The target is a DUF4251 domain-containing protein from Mucilaginibacter: MKILKTTLLALTIALAGTSVSQAQSRKDKVAAKEAAMQKILESKNFTFTAQTANPMRGGNVNLTAEYDVRITGDSVISYLPYYGRAYVAPMNPTQNDMQFTSTKFTYASTAKKGGYEIVIKPTDTKDVRQMILNVSNNGYGTLSVTNLNRDPISFYGFIEENKKPKQ

The starting design is a 64-residue minibinder: GPDYDYYQYQLGPDQYLFFARRRGDDDIFLLYRDDRDRQRFRLDRDAYRYFRFDPDRDQFYRVR

Co-folded model of the target and the binder:
């Protein structure tokens, strides 16, 4: 009787101990992913690669060419496509206002459940007024672009930290 | 004068089109530059061979 009760108690303690250890390890891994993502986003040194374009109207478009937005500490370099309605005739029909380099912009990061929201507001672009990146801690997310003279458009894709140039 | 709706469609990395659709009669105009580099609108009936207009979405899509 005593040996059986002692064995049952020891087994119960061991099972409870392994469950607590696994829960703490998962919590640590989640915190590490959040910290790593926060570091990348605070560095302002990453690239969003667009995989799908989601026009305000019409169906999603799978992107086969390389379209991205590169963010450095002092620049936003956008090379994005556009599909949608424009409110005014373009001054130059060969001009794509989704392709620009901005050196005058605000950058605000906010933690959200399971990820981050980044709000970018350039002031030196012809048509793009705001870019909002909602990214999960796994690096995938949506970039929403608001325009002055065209319907908004969003993109699904992912971020990666910019690589150091090699010399 | 008549009101137009304008649309942009990306063909490739450095290639895109601007359409003008006149309200009321479904005429489609392609915005282009002529041989003197002047901005023009052209009625382009051949656009229907490669593009369709979806009135429920207010958008062009490629069919060929």
């Amino acid at each position: 009787m005593k040996i059986l009760k002692t064995t049952l108690l020891a087994l119960t303690i061991a099972l409870a101990g392994t469950s607590v250890s696994q829960a703490q390890s998962r919590k640590d891994k989640v915190a590490a992913k959040e910290a790593a993502m926060q570091k990348i986003l605070e560095s302002k040194n990453f690239t969003f690669t667009a995989q799908t374009a989601n026009p305000m109207r019409g169906g999603n478009v799978n992107l086969t060419a390389e379209y991205d937005v590169r963010i450095t500490g002092d620049s936003v370099i956008s090379y994005l496509p556009y599909y949608g309605r424009a409110y005014v005739a373009p001054m130059n029909p060969t001009q794509n206002d989704m392709q620009f380099t901005s050196t005058k912009f605000t950058y605000a990061s906010t933690a959200k459940k399971g990820g981050y929201e980044i709000v970018i507001k350039p002031t030196d672009t012809k048509d793009v007024r705001q870019m909002i990146l909602n990214v999960s801690n796994n690096g995938y997310g949506t970039l929403s672009v608001t325009n002055l003279n065209r319907d908004p458009i969003s993109f699904y894709g992912f971020i990666e930290e910019n690589k150091k140039p090699k010399q | 004068g008549p009101d137009y709706d304008y649309y942009q469609y990306q063909l490739g990395p450095d290639q895109y089109l601007f359409f003008a659709r006149r309200r009321g009669d479904d005429d489609i105009f392609l915005l282009y530059r002529d041989d003197r580099d002047r901005q023009r609108f052209r009625l382009d009936r051949d656009a229907y061979r490669y593009f369709r207009f979806d009135p429920d979405r207010d958008q062009f899509y490629r069919v060929r």

The binder's first strand runs alongside target residues Tyr82 to Ala86, joined to them by backbone hydrogen bonds. Nearby binder side chains meet target Arg85, Arg150 and the loop from Pro90 to Asn96. All structures and binding outcomes here are predictions from modeling, not measurements.

## Q8L+Q10V

Where does Q8L+Q10V stand against the starting design? Behind it in predicted binding. On the binder's first strand, Gln8 hydrogen-bonds to target Arg150, and Gln10 to target Asn96. Leucine and valine side chains cannot make these bonds, and the mutant has no reliable pose. Lost polar pairing is a plausible cause, but neither substitution can be blamed individually.

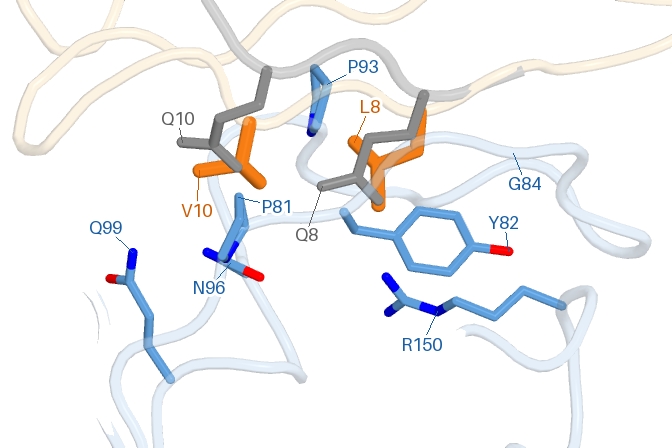
Q8L+Q10V near target Tyr82, Asn96 and Arg150, with old side chains gray, new ones orange and target residues blue. These views use one predicted model apiece and draw its polar contacts as dashes; the discussion ignores those that don't recur across predictions.

## Y6D

How does Y6D affect predicted binding? Negatively. Binder Tyr6 pairs its backbone with target Ala86 and rests against Ala86, Val88 and Ala89. With aspartate, the binder cannot be placed confidently. A short, charged side chain probably suits this nonpolar patch poorly.

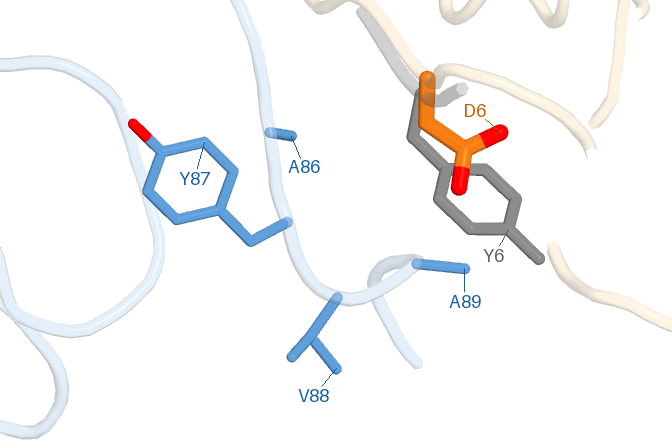
Y6D beside target Ala86, Val88 and Ala89.

## Q8R

Is Q8R predicted to bind more strongly, more weakly or the same? Much more weakly. Binder Gln8 lies against target Tyr82 and hydrogen-bonds to Arg150. Arginine would bring a longer, positive side chain toward that positive partner. Repulsion or crowding is likely, though there is no dependable pose to check.

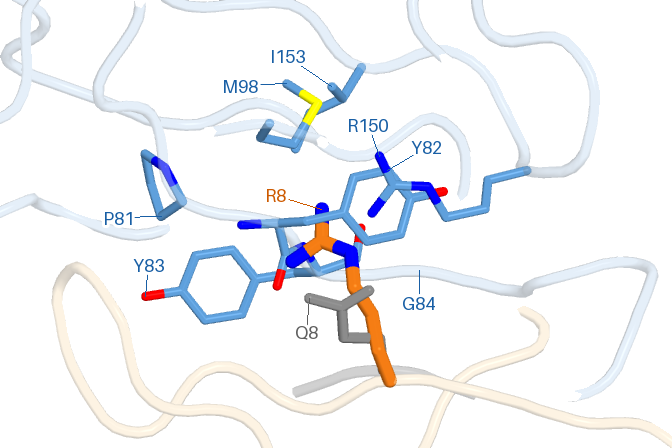
Q8R, laid onto the earlier design's pose, near target Tyr82, Gly84 and Arg150.

## R57E

Where does R57E rank in predicted binding? Level with the best design so far, still the starting one. Binder Arg57, in a loop, touches target Gly58. Glutamate keeps that contact and adds a hydrogen bond to the glycine's backbone. The position seems to tolerate either charge, and the substitution is not kept.

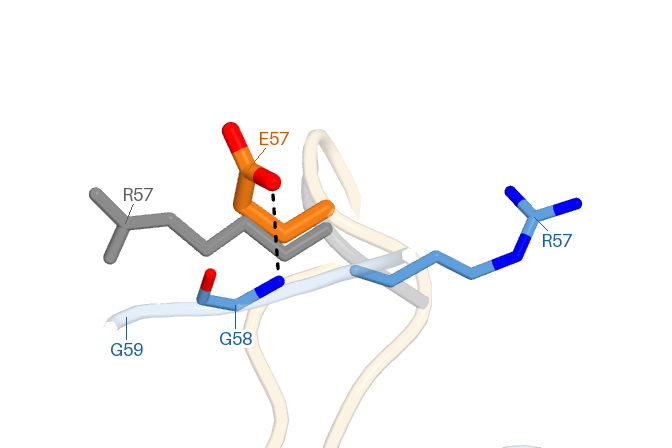
Binder substitution R57E beside target Arg57, Gly58 and Gly59.

## Y16F

What does Y16F do to predicted binding? Very little. On the binder's second strand, Tyr16 hydrogen-bonds to the backbone of target Thr94, Gln95 and Asn96. Phenylalanine loses those bonds but still lies against the same residues, and also reaches Pro93. The ring appears to matter more than its hydroxyl. Tyr16 stays.

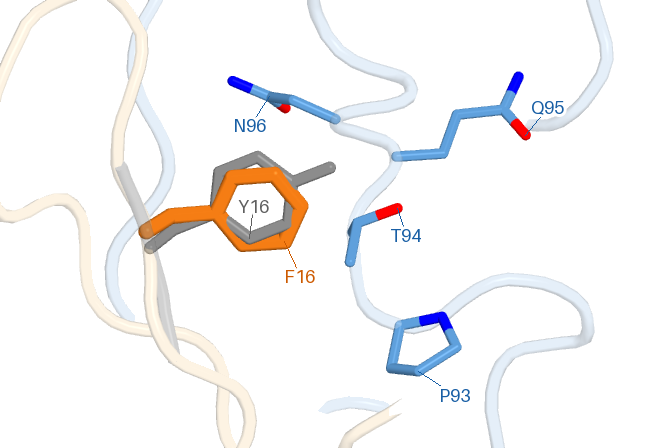
Y16F against target Pro93, Thr94, Gln95 and Asn96.

## D5N

Does D5N make a stronger binder, a weaker one or neither? Neither, by prediction. Binder Asp5, on the first strand, forms a salt bridge with target Arg85. Asparagine makes a hydrogen bond instead, suggesting that a neutral polar partner is enough. Asp5 stays.

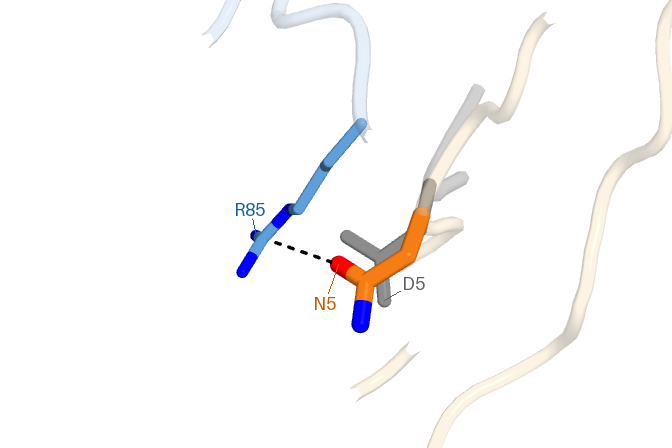
D5N beside target Arg85.

## Y7K

How does Y7K compare with the best design so far? Its predicted binding falls far behind. Binder Tyr7 rests against target Arg85, and aromatic rings are favorable partners for arginine's flat, charged end. Lysine removes the ring and brings a like charge, which may explain why no convincing pose emerges.

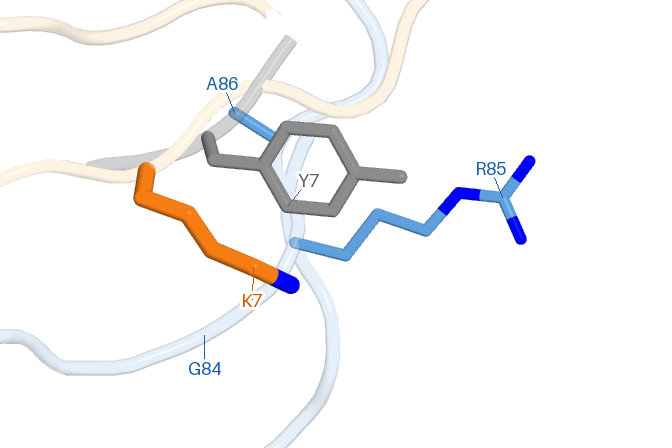
Y7K near target Gly84, Arg85 and Ala86.

## D5F+Y6D

How is predicted binding affected by D5F+Y6D? It weakens. The binder gives up Asp5's salt bridge to target Arg85 and Tyr6's ring beside Val88 and Ala89, and its placement becomes uncertain. Y6D is unfavorable alone, so this mutant says little about phenylalanine at position 5.

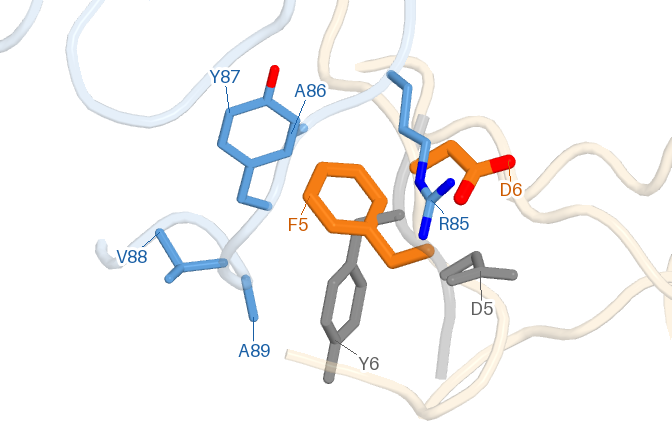
D5F+Y6D, laid onto the earlier design's pose, along target Arg85 to Ala89.

## D25T

Stronger, weaker or unchanged: which describes D25T? Stronger, in the model. Neither aspartate nor threonine at this binder loop position keeps steady contact with the target, so contacts do not explain the gain. D25T is carried forward into the best design so far.

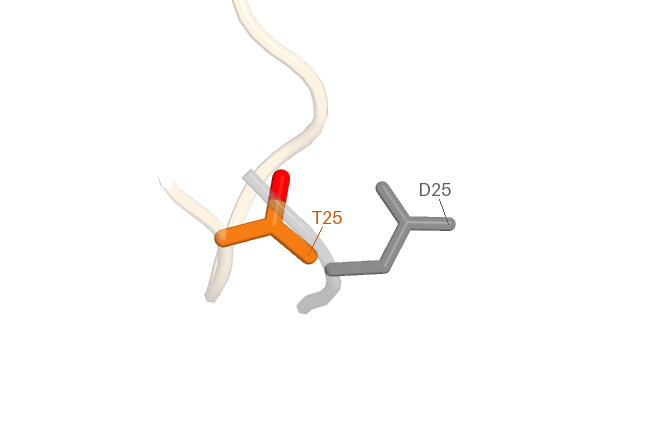
D25T, with no target residue close enough to draw.

## Y32A

Where does Y32A stand against the best design so far? Behind it in predicted binding. Tyr32, on the binder's third strand, has no lasting target contact, and alanine only grazes target Pro93. Elsewhere, binder Arg57 loses contact with target Arg57. The ring may support the binder's own shape, but that is an inference.

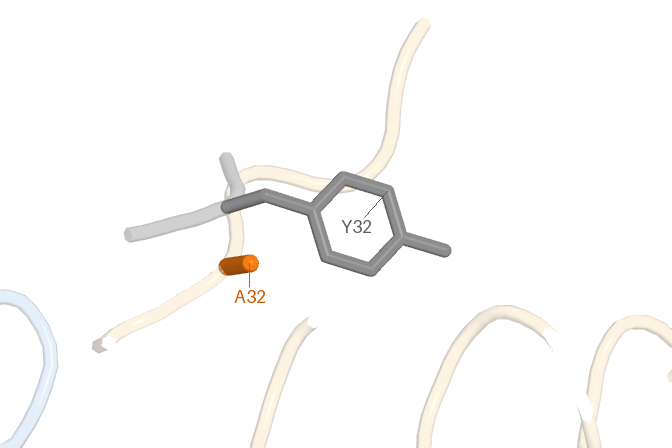
Y32A, with no target residue near enough to show.

## D34T

What effect does D34T have on predicted binding? A negative one. Binder Asp34 sits in a loop without steady target contact. Threonine reaches target Pro93, as does binder Phe41, but binder Tyr16 loses its packing against Pro93, Thr94 and Gln95. The new contacts seem to come at the expense of more useful ones.

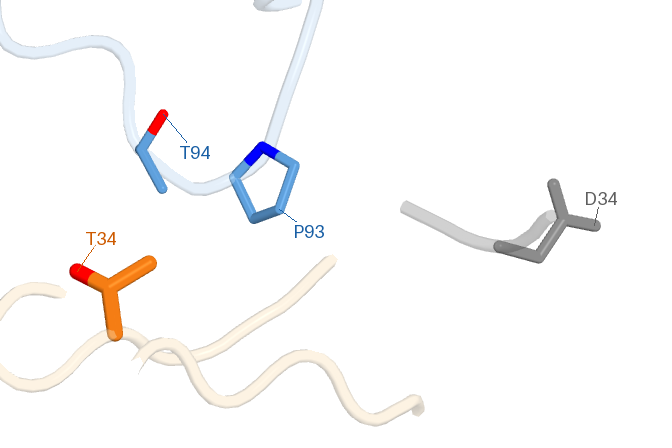
D34T near target Pro93 and Thr94, with the old binder laid onto the new pose.

## Y9Q+L43Y

Is Y9Q+L43Y a stronger binder, a weaker one or no different? It is predicted to be much stronger. On the binder's first strand, Gln9 lies against target Tyr83, as Tyr9 does before it. Position 43, on the fourth strand, has no steady target contact with either side chain.

Elsewhere, binder Tyr16 gains contact with target Tyr82 and a hydrogen bond to Arg150, while binder Tyr6 leaves Val88 and Ala89. The interface may settle into a better fit, but neither substitution can take the credit alone. Both are carried forward.

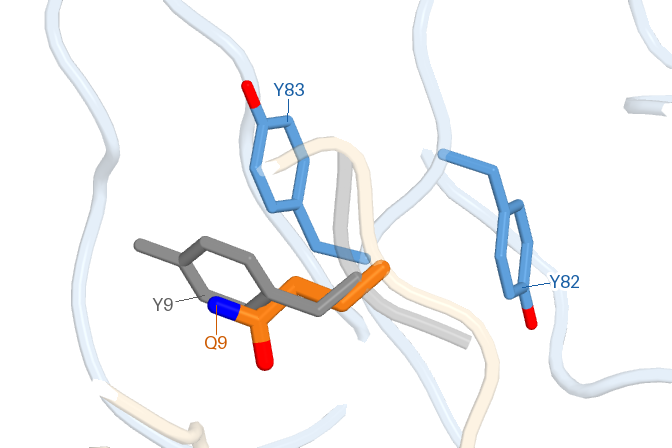
Y9Q beside target Tyr82 and Tyr83.

## R38A

Where does R38A rank against the best design so far? Ahead in predicted binding. This binder loop position makes no consistent target contact before or after. Binder Gln8 shifts from target Ala86 to Pro90, and binder Gln59 gains a hydrogen bond to the backbone of target Gly59, while some other packing is lost. Any benefit is probably indirect. R38A is kept.

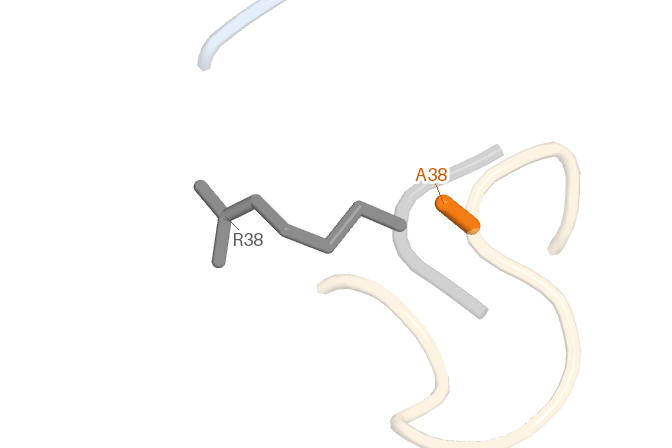
R38A, with no target residue close enough to draw.

## D5A

How does predicted binding respond to D5A? It drops sharply. Binder Asp5's salt bridge with target Arg85 gives way to a glancing contact from alanine. Since asparagine is tolerated in the starting design, the position probably needs a polar partner for Arg85 more than a charge as such.

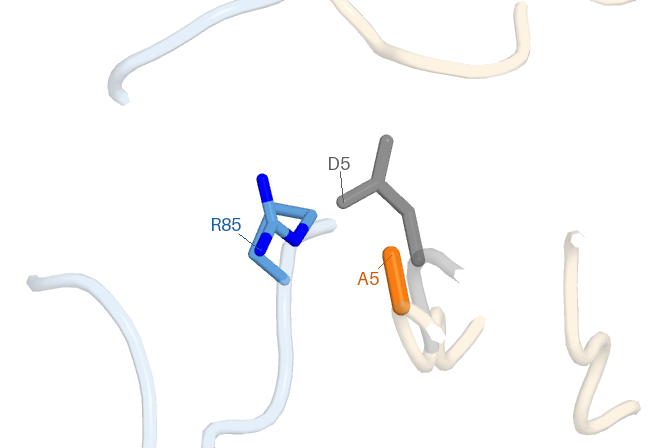
D5A beside target Arg85.

## Q8Y+F18V

Does Q8Y+F18V strengthen binding, weaken it or leave it alone? The model has it much weaker. Binder Tyr8 keeps the backbone pairing with target Gly84 and touches more of the target, but loses glutamine's hydrogen bond to Arg150. On the binder's second strand, Phe18 spans target Pro90 and Pro93, whereas the smaller valine reaches only Pro93. Either loss could matter, and this mutant cannot separate them.

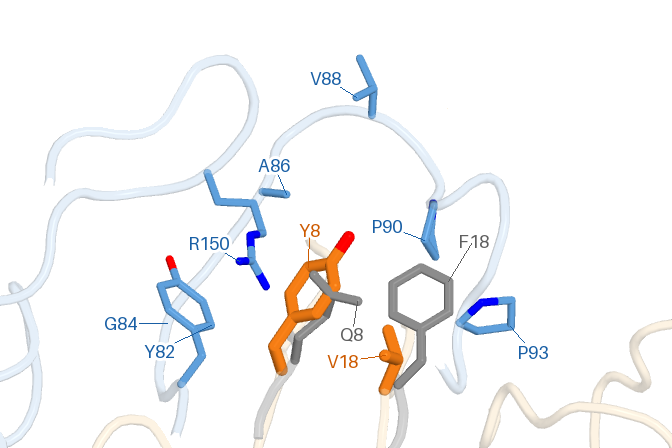
Q8Y+F18V among target Tyr82, Gly84, Pro90, Pro93 and Arg150.

## Y7T

Where does Y7T stand against the best design so far? Far behind in predicted binding. Binder Tyr7 lies against target Arg85, while threonine only brushes Gly84 and Arg85. Neutral threonine and positive lysine both fare badly here, which points to loss of the ring as the shared cause.

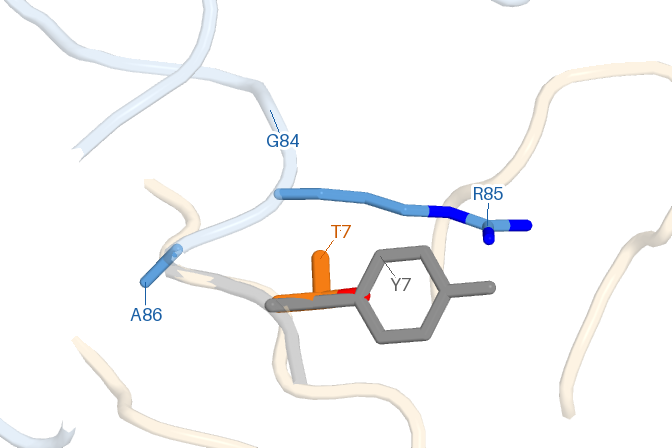
Y7T near target Gly84, Arg85 and Ala86.

## What this target wants

The best design overall carries Y9Q+D25T+R38A+L43Y. It is predicted to bind much more strongly than the starting design, with a confidently modeled interface.

Its sequence is: GPDYDYYQQQLGPDQYLFFARRRGTDDIFLLYRDDRDAQRFRYDRDAYRYFRFDPDRDQFYRVR

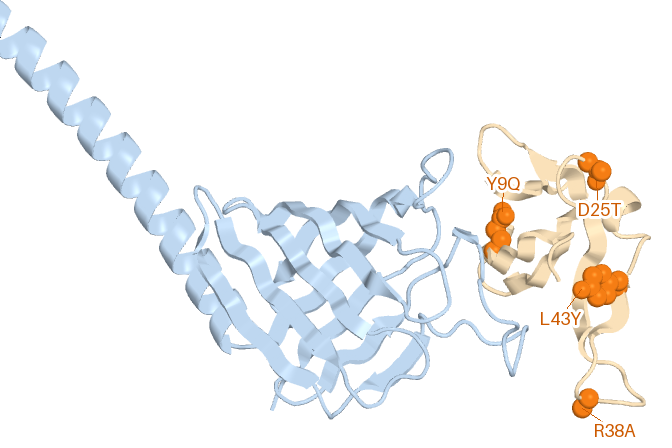
The final complex, with the target pale blue, the binder pale orange and side chains that differ from the start as orange spheres.

The predictions favor a first strand whose backbone pairs with target Tyr82, Gly84 and Ala86 through binder positions 10, 8 and 6. Target Arg85 is best served by an aromatic ring at binder position 7 and a polar partner, aspartate or asparagine, at 5. Glutamines at binder positions 8 and 10 supply hydrogen bonds to target Arg150 and Asn96, though position 10 is never tested alone.

Along the target's Pro90 to Asn96 loop, the favored design keeps rings at binder positions 16 and 18, with the evidence for 18 coming only from a double mutant. The retained substitutions at 25, 38 and 43 lie outside the direct interface, so such positions are also worth exploring.

In the binder, the predictions argue against positive charge at 7 or 8, aspartate at 6, small side chains in place of Tyr7 or Tyr32, alanine at 5, and changes that pull Tyr16 away from the target loop.